The target is a superfamily II DNA or RNA helicase from Eubacteriales, possibly just one domain of it.

Target sequence: MIISENDKIQDIISGLETAYIDSNINSNLAYRPEFISNDYKKGKKVLVSIENELRKCDEFSISVAFITMSGITPLLQILKELEEKNIPGKILTTNYLNFSEPEALSKLSELKNIELKMFCTNDTTGGFHTKGYIFREQEIYKIIIGSSNMTLSAITKNREWNTKIVSTSQGKMANEILEECDIEIDKGYIKEVIYRCGR

Starting nanobody binder, numbered sequentially along the chain: QVKLEESGGGLVQAGGSLRLSCAASGSTDDILGMGWFRQAPGKEREFVADIIFESGNTYYADSVKGRFTIYRDNYKNTVYLQMNSLKPEDTAVYYCNAPDDLRAIGYWGQGTQVTVSS

A model of the two together, with the target as the first chain:
């Protein structure tokens, strides 16, 4: 009659703890996939997850449709610390509707460790919708993917749904995400972005 | 889920002024800001001005800088474009737009005609 619901739940938990990092490595709690959201009742912010990963990474890549001054301001001190350590980073955004702020892009371009690119479109077709934050710490990739652009509301306040995945270069899902991110970064044709594409 | 309604367009003599309004309704919590584009006959749609809600920062195309002012009233869902010292070259259909930060899509109004006679 009843399969124990505890047995099903335990099987799911075990799969999540062992399957998402690397088929050859048993996972542990430090590498468990996470749901990351802004939840004011629990004091949770996407910003905190991004800050924690930036402080630990050896390399980062960020691909988001929108970047605002308010969105990067809480991260600027961390990014300057990464610059001093020569931690390389790549940031891709868009000129979609001209809502990535020129001031924010100018601030990011001042950081010598960051390769900033913009995906430019001629109109409102909006072919760029990714929202991904990729951090490498030694052999470990930590990937936050979901709904959060680099705007203050998206990282602190709005109902945002993101998943944090932990893997290595041998993880199939991580490889697929990294491959997609590299393709979109390669499509960014502009190294200096301020007021390009009609601004 | 967001609707944008423009108003305030019309016919005006060169050197005159108009104020356009754009009211946003619906699920507006994720709207990053609001702005204006315009399209003259036979030309591509071009950026005019926008305002970023989080910071209050405003940005203008060079062709309108100093003559146009974009601002948000104290009621957060309406944005205005004050257009002063209008020129015949400002004749266009003016479109309000708003990006949805969550979905990375843009909402557009139906447009309002501005005609500046010489």
């Amino acid at each position: 009659m009843i399969i124990s619901e505890n047995d099903k739940i335990q099987d799911i938990i075990s799969g999540l703890e062992t399957a998402y990092i690397d088929s050859n490595i048993n996972s542990n709690l430090a590498y468990r996939p996470e749901f990351i959201s802004n939840d004011y009742k629990k004091g949770k912010k996407v910003l905190v997850s991004i800050e924690n990963e930036l402080r630990k990474c050896d390399e980062f890549s960020i691909s988001v449709a929108f970047i605002t001054m308010s969105g990067i301001t809480p991260l600027l001190q961390i990014l300057k610390e990464l610059e001093e350590k020569n931690i390389p980073g790549k940031i891709l955004t868009t000129n979609y509707l001209n809502f990535s702020e020129p001031e924010a892009l100018s601030k990011l371009s001042e950081l010598k460790n960051i390769e900033l690119k913009m995906f430019c479109t001629n109109d409102t077709t909006g072919g760029f919708h990714t929202k991904g934050y990729i951090f490498r710490e030694q052999e470990i990739y930590k990937i936050i993917i979901g709904s959060s652009n680099m705007t203050l509301s998206a990282i602190t306040k709005n109902r945002e749904w993101n998943t944090k995945i932990v893997s290595t270069s041998q993880g199939k899902m991580a490889n697929e995400i990294l491959e997609e991110c590299d393709i979109e970064i390669d499509k960014g044709y502009i190294k200096e972005v301020i007021y390009r594409c009609g601004r | 889920q967001v609707k944008l309604e423009e108003s305030g367009g019309g016919l005006v003599q060169a050197g005159g002024s108009l104020r356009l309004s754009c009211a946003a309704s619906g699920s507006t919590d994720d709207i990053l800001g609001m702005g204006w584009f315009r399209q003259a006959p036979g030309k591509e749609r071009e950026f005019v001005a926008d305002i970023i809600f989080e910071s209050g920062n405003t940005y203008y195309a060079d062709s309108v800088k100093g003559r146009f002012t974009i601002y948000r009233d104290n009621y957060k869902n309406t944005v205005y474009l004050q257009m002063n010292s209008l020129k015949p070259e400002d004749t266009a259909v003016y479109y309000c737009n708003a990006p949805d930060d969550l979905r990375a899509i843009g909402y557009w109004g139906q447009g309002t005609q501005v005609t500046v006679s010489s």

All structures and binding effects described here come from computation rather than experiment.

Problem: The binder's E54, in CDR2, hydrogen-bonds to the target's T68 and S153, including the S153 backbone. What happens when E54K reverses its charge?

Solution: The replacement is predicted to weaken binding, so the starting sequence remains the working design. The mutant cannot be placed reliably on the target. Glutamate accepts hydrogen bonds from hydroxyl and backbone NH groups, and lysine probably fits poorly because its side chain can only donate them.

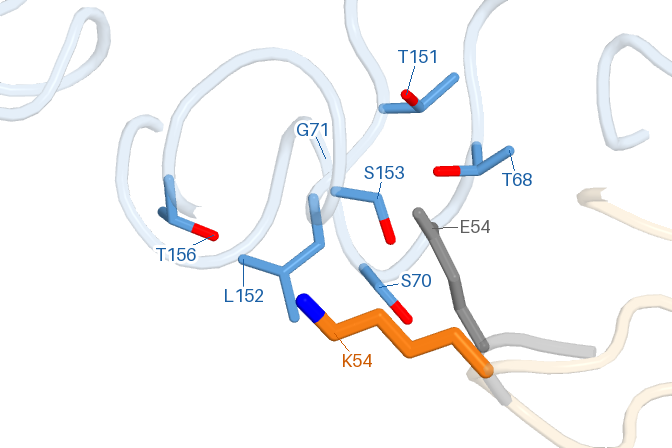
E54K laid onto the earlier pose near target T68 and S153, with the old side chain gray, the new one orange and target residues blue. In every panel, a dashed line is a polar contact in that particular model; only those that persist from model to model count as bonds in the text.

Problem: The binder's D50, in CDR2, rests against target F99 and forms a salt bridge with target R199. In CDR3, the L102 backbone hydrogen-bonds to target K131. How do D50N and L102W fare together?

Solution: This mutant is a far better predicted binder and becomes the working design. N50 stays against the target's F99 and trades the salt bridge for a hydrogen bond to its N98 backbone. W102 keeps the bond to K131 and also lies against target S147. Either the new amide donor or the larger ring could help, and this pair does not separate them.

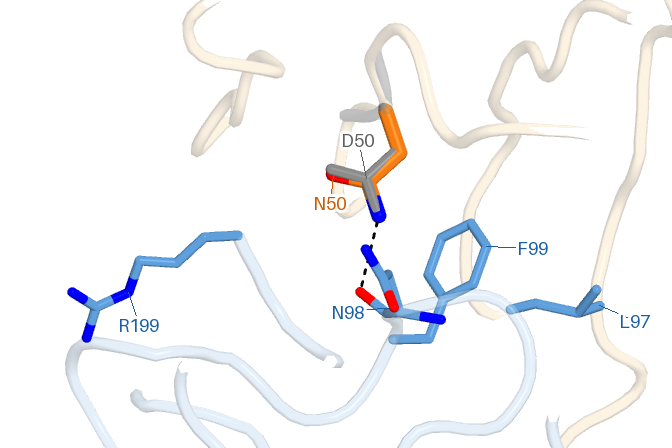
D50N beside target N98, F99 and R199.

Problem: The binder's G33, in CDR1, only grazes target F99, while G106, in CDR3, makes a backbone hydrogen bond to target Y96. What follows from G33P with G106S?

Solution: The pair is predicted to destabilize the complex greatly and is dropped. P33 still just grazes F99, and S106 loses the bond and merely brushes target L97. The binder shifts: its D101 gains a salt bridge with target K131, but its L32 leaves target F66 and T151, and its F47 leaves target N98. One or both positions may need glycine's small size or backbone freedom.

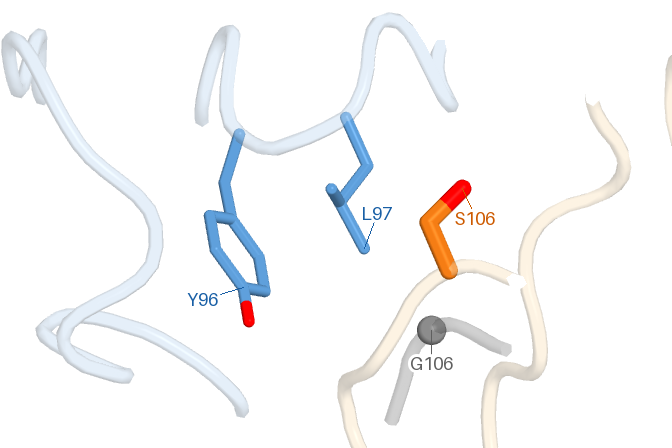
G106S with target Y96 and L97.

Problem: The binder's E54 now hydrogen-bonds to the target's T68 and L152 backbone and lies against its T151 and L152. A98, in CDR3, hardly reaches target L97. What do E54H and A98M do?

Solution: The predicted effect is negative, and neither is kept. H54 retains only the packing against L152, and M98 makes little more of L97 than alanine does. Among other changes, the binder's D101 loses its bonds to target N149 and T151 and approaches the like-charged target E160. Losing glutamate's hydrogen bonds is a plausible cause, though methionine may share the blame.

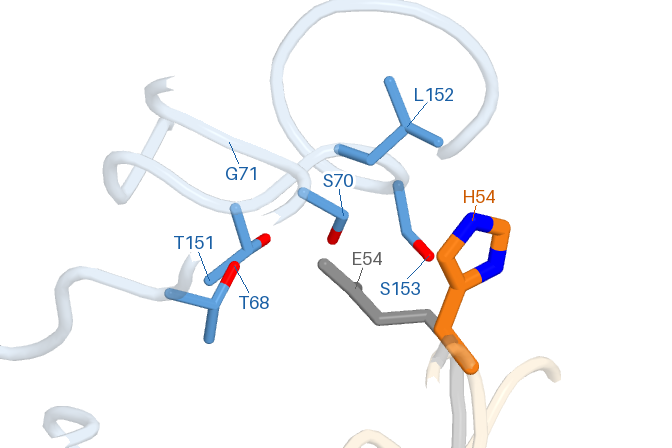
E54H among target T68, T151 and L152.

Problem: The binder's S55, in CDR2, scarcely meets target E101, and its W102 contacts target K131 and S147. What comes of S55N with W102F?

Solution: Together they are predicted to strengthen binding, and both enter the working design. N55 hydrogen-bonds to target S70 and E101. F102 has no consistent contact in this model, and the binder's D101 loses bonds to target N149 and T151. Asparagine's longer reach may outweigh those losses, although it is not tested alone.

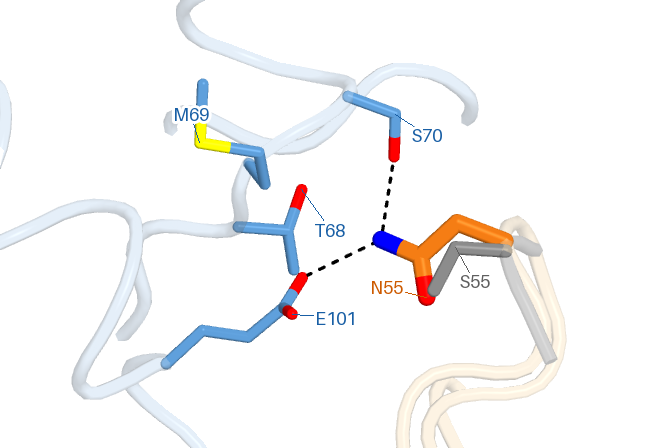
S55N near target S70 and E101.

Problem: In CDR2, I52 sits against target F99 and E101. Its neighbor E54 hydrogen-bonds to the target's T68, S70 and S153 and to the backbone of L152 and S153. How does the complex respond to I52K with E54N?

Solution: The mutant is a much poorer predicted binder and is set aside. No dependable pose emerges, so its contacts are unknown. Lysine may bring charge into a spot suited to nonpolar packing, and the shorter, neutral asparagine may fail to sustain glutamate's network.

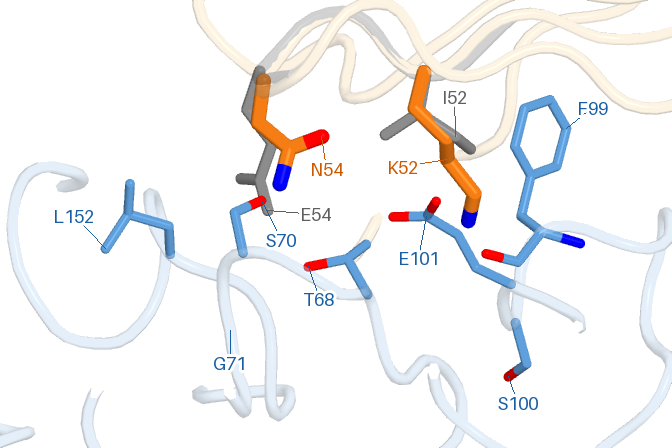
I52K and E54N laid onto the earlier pose, with target T68, S70, F99 and E101.

Problem: The binder's N50 touches target F99 and hydrogen-bonds to the backbone of target N98. What does N50D, which restores the starting residue, do alone?

Solution: It is predicted to weaken binding sharply, so N50 stays. D50 still touches F99 but makes neither the backbone bond nor its earlier salt bridge. The two side chains are nearly the same size, so the likely difference is chemical: an amide can donate a hydrogen bond to a backbone carbonyl, whereas a carboxylate cannot and is costly to shield from water.

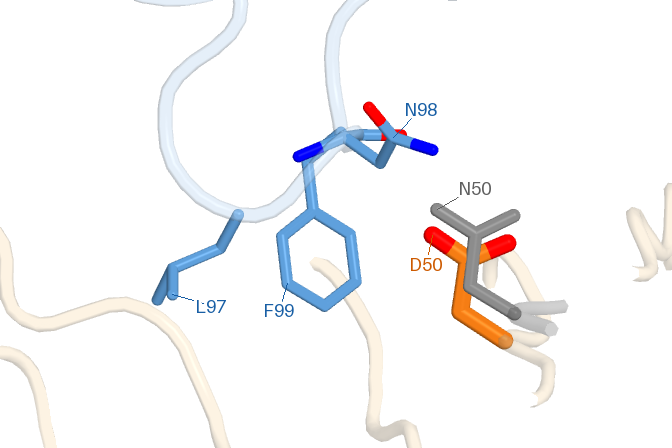
N50D beside target L97, N98 and F99.

Problem: The binder's I52 lies against target F99 and E101, while R103, in CDR3, only skims target Y96 and H129. What is the effect of I52R with R103T?

Solution: The predicted effect is strongly negative, and the working design stands. R52 keeps its packing and adds hydrogen bonds to the target backbone at N98, F99 and S100, and the T103 backbone bonds to H129. However, the binder's N50 loses target F99 and its E54 loses target T68. Arginine's bulk may disturb neighbors that matter more than the added bonds.

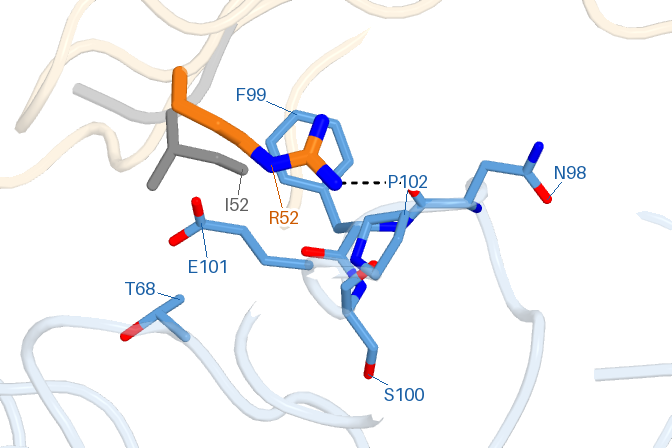
I52R with target N98, F99, S100 and E101.

Problem: The binder's A104, in CDR3, hydrogen-bonds through its backbone to target Y96. How does A104N fare?

Solution: It is predicted to stabilize the complex and is carried forward. In place of the Y96 bond, N104 nestles against target A65 and K131 and hydrogen-bonds to target N149. The binder's D101 regains bonds to target N149 and T151, and its N55 settles against target S70. The amide probably anchors CDR3 at a polar site beyond alanine's reach.

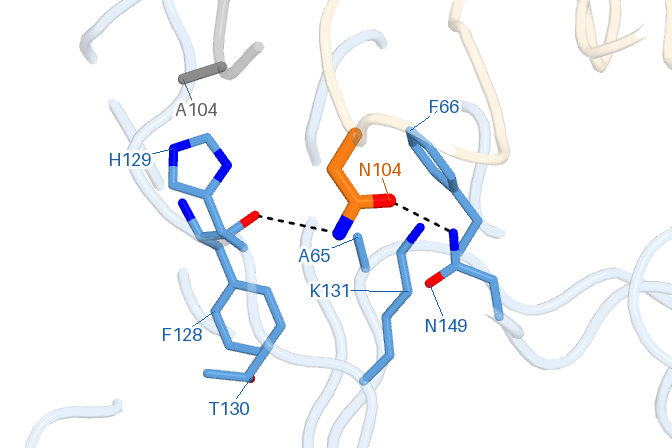
A104N, with the old binder laid onto the new pose, near target A65, K131 and N149.

Problem: The binder's N50 bonds to the target's N98 backbone, and its E54 bonds to target T68, S70, L152 and S153. What happens when N50D accompanies E54G?

Solution: Binding is predicted to weaken greatly, and both replacements are discarded. The mutant has no trustworthy placement on the target. N50D is already costly alone, so the share due to glycine is unknown, though removing the side chain at 54 would be expected to erase its hydrogen bonds.

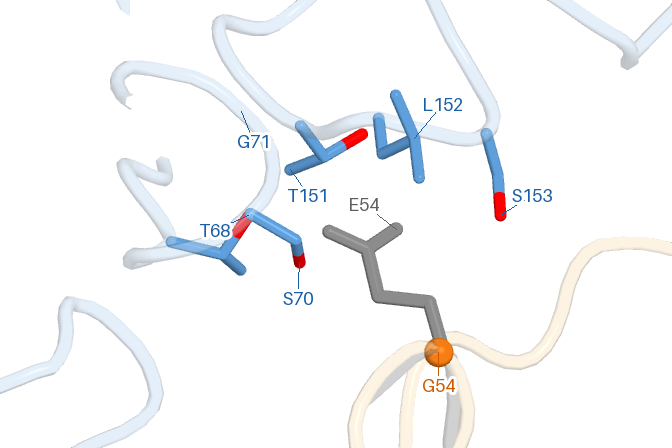
E54G laid onto the earlier pose, with target T68, S70, L152 and S153.

Problem: The binder's P99, in CDR3, rests on a hydrophobic patch formed by target F66, L97 and F99. What does P99L change?

Solution: Predicted binding is about the same, and the working design keeps proline. L99 contacts target F66 and F99 and exchanges target L97 for Y96, while the binder's N104 also reaches F66. The patch seems to accept either nonpolar side chain.

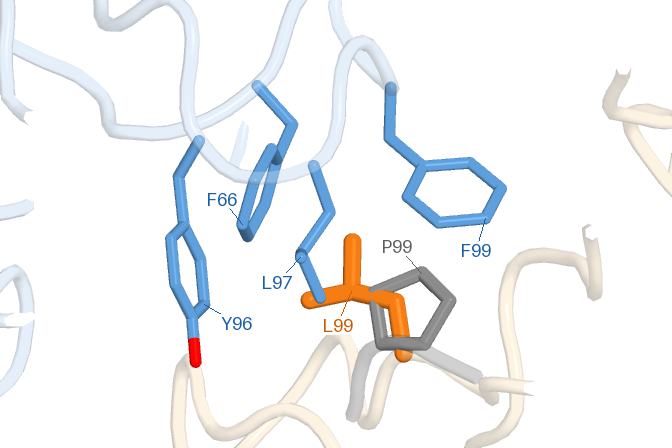
P99L among target F66, Y96, L97 and F99.

Problem: The binder's G33 makes only glancing contact with target F99. Y59, in CDR2, hydrogen-bonds to target E101 and lies along it and target P102. What results from G33S with Y59W?

Solution: This mutant is a far poorer predicted binder and is not retained. Both new side chains press against target F99, and W59 bonds to the target's N98 backbone instead of E101. Meanwhile, the binder's N50 loses F99, and its L32 and E54 lose contacts with target T68. Extra bulk around F99 may crowd the existing fit, and either replacement could be responsible.

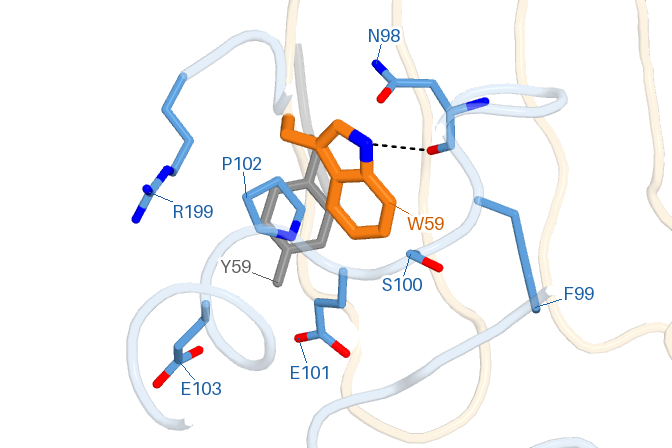
Y59W beside target N98, F99, E101 and P102.

Problem: The binder's N55 hydrogen-bonds to target S70 and E101, and its N50 contacts target N98 and F99. How do N50D and N55Y play out?

Solution: They are predicted to destabilize the complex severely, so both asparagines remain. The modelled pose is too uncertain to yield contacts. Aspartate at 50 could account for the decline by itself, which leaves the effect of tyrosine at 55 unresolved.

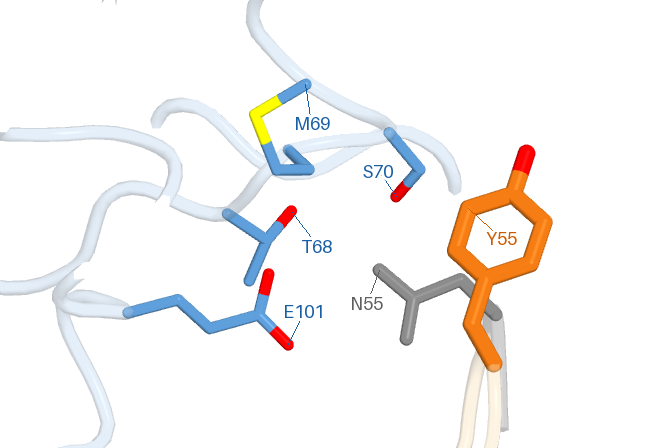
N55Y near target M69, S70 and E101.

Problem: In CDR3, N97 touches target L97, and F102 now rests against target S147 with its backbone bonded to target K131. What about N97V with F102W?

Solution: The predicted effect is roughly neutral, and the working design is unchanged. Both new residues keep the old contacts, although the binder's N55 loses its packing against target S70. Unless opposing effects cancel, either aromatic ring serves at 102, which hints that S55N drives the earlier gain seen alongside W102F.

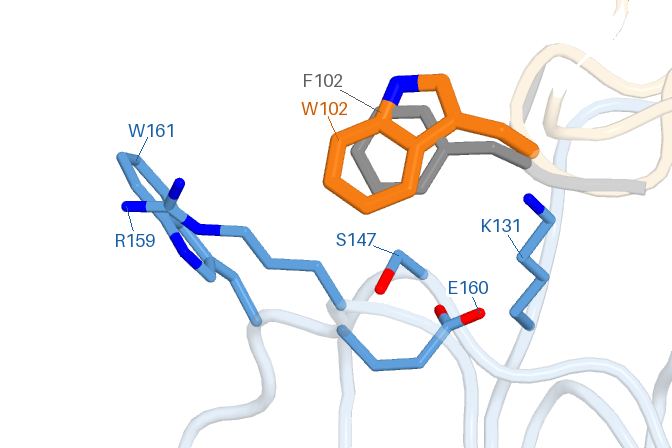
F102W with target K131 and S147.

Problem: The binder's Y59 hydrogen-bonds to target E101 and lies against it and P102, while I105, in CDR3, just brushes target Y96. What do Y59F and I105R bring?

Solution: The mutant is a poorer predicted binder, and neither replacement is adopted. F59 retains only P102, and R105 makes a backbone hydrogen bond to Y96. Contacts rearrange elsewhere, with the binder's D101 gaining a bond to target H129 but losing bonds to target N149 and T151. The cost could lie in that CDR3 rearrangement or in the missing hydroxyl.

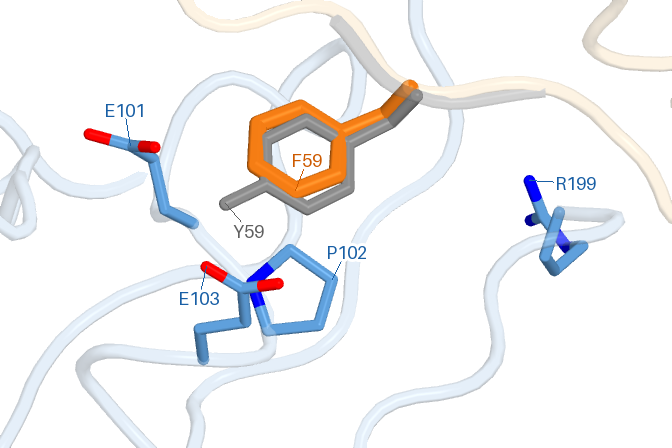
Y59F beside target E101 and P102.

Problem: The binder's N55 bonds to target S70 and E101, whereas D100, in CDR3, hardly meets target F66. Where do N55S and D100F lead?

Solution: The pair is predicted to weaken binding substantially and is left behind. S55 loses both hydrogen bonds, and F100 makes no real contact with F66. Serine is probably too short to bridge the two target residues, though a phenyl ring with nothing to rest on may add its own cost.

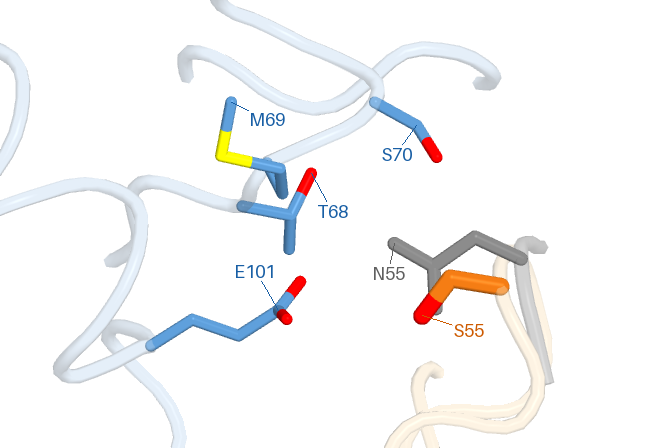
N55S near target T68, S70 and E101.

Problem: The binder's Y59 still contacts target E101 and P102. What does Y59L do by itself?

Solution: Predicted binding is essentially unchanged, and tyrosine stays. L59 keeps only P102, but the binder's N57, I52 and L32 gain packing against target E101, T68 and F99, respectively, which may compensate. The tyrosine hydroxyl thus looks dispensable, making I105R the likelier, though unproven, source of the loss in the Y59F pair.

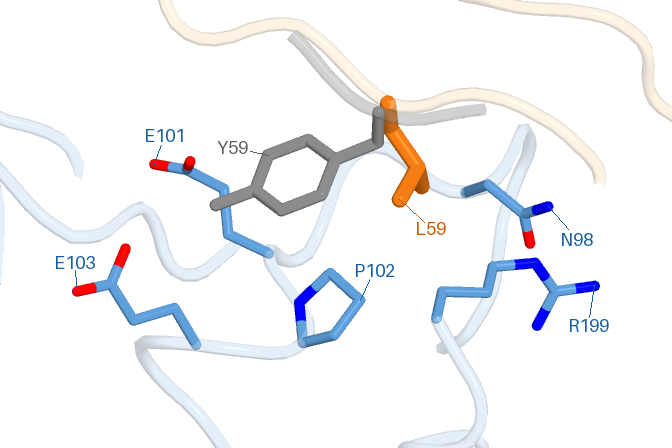
Y59L with target N98, E101 and P102.

The best design overall carries D50N, S55N, L102F and A104N, and is a far better predicted binder than the start, with a confidently modelled interface.

Final sequence: QVKLEESGGGLVQAGGSLRLSCAASGSTDDILGMGWFRQAPGKEREFVANIIFENGNTYYADSVKGRFTIYRDNYKNTVYLQMNSLKPEDTAVYYCNAPDDFRNIGYWGQGTQVTVSS

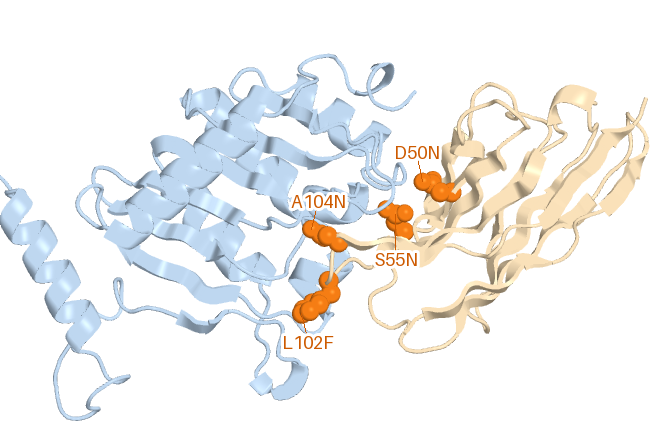
The whole final complex, with the target pale blue, the binder pale orange and side chains that differ from the start as orange spheres.

Against this target, the predictions favor well-placed neutral amides around a hydrophobic center. The clearest cases are the binder's N50, bonded to the target's N98 backbone, and its N104, bonded to target N149. The binder's N55, bridging target S70 and E101, has support only from paired replacements. Glutamate appears preferred at binder position 54, where it can accept hydrogen bonds from target T68, S70, L152 and S153.

The target's hydrophobic F66, L97 and F99 are covered by the binder's L32, F37, I52, P99 and W108, which suggests keeping these nonpolar. The binder has some latitude, with proline or leucine at 99, tyrosine or leucine at 59, and apparently phenylalanine or tryptophan at 102.

The predictions disfavor aspartate at binder position 50 and lysine at 54. Paired replacements also caution against long positive side chains at 52 and against giving up the glycines at 33 and 106. Added contacts tend not to improve predicted binding when they come at the expense of those made by the binder's N50 and E54.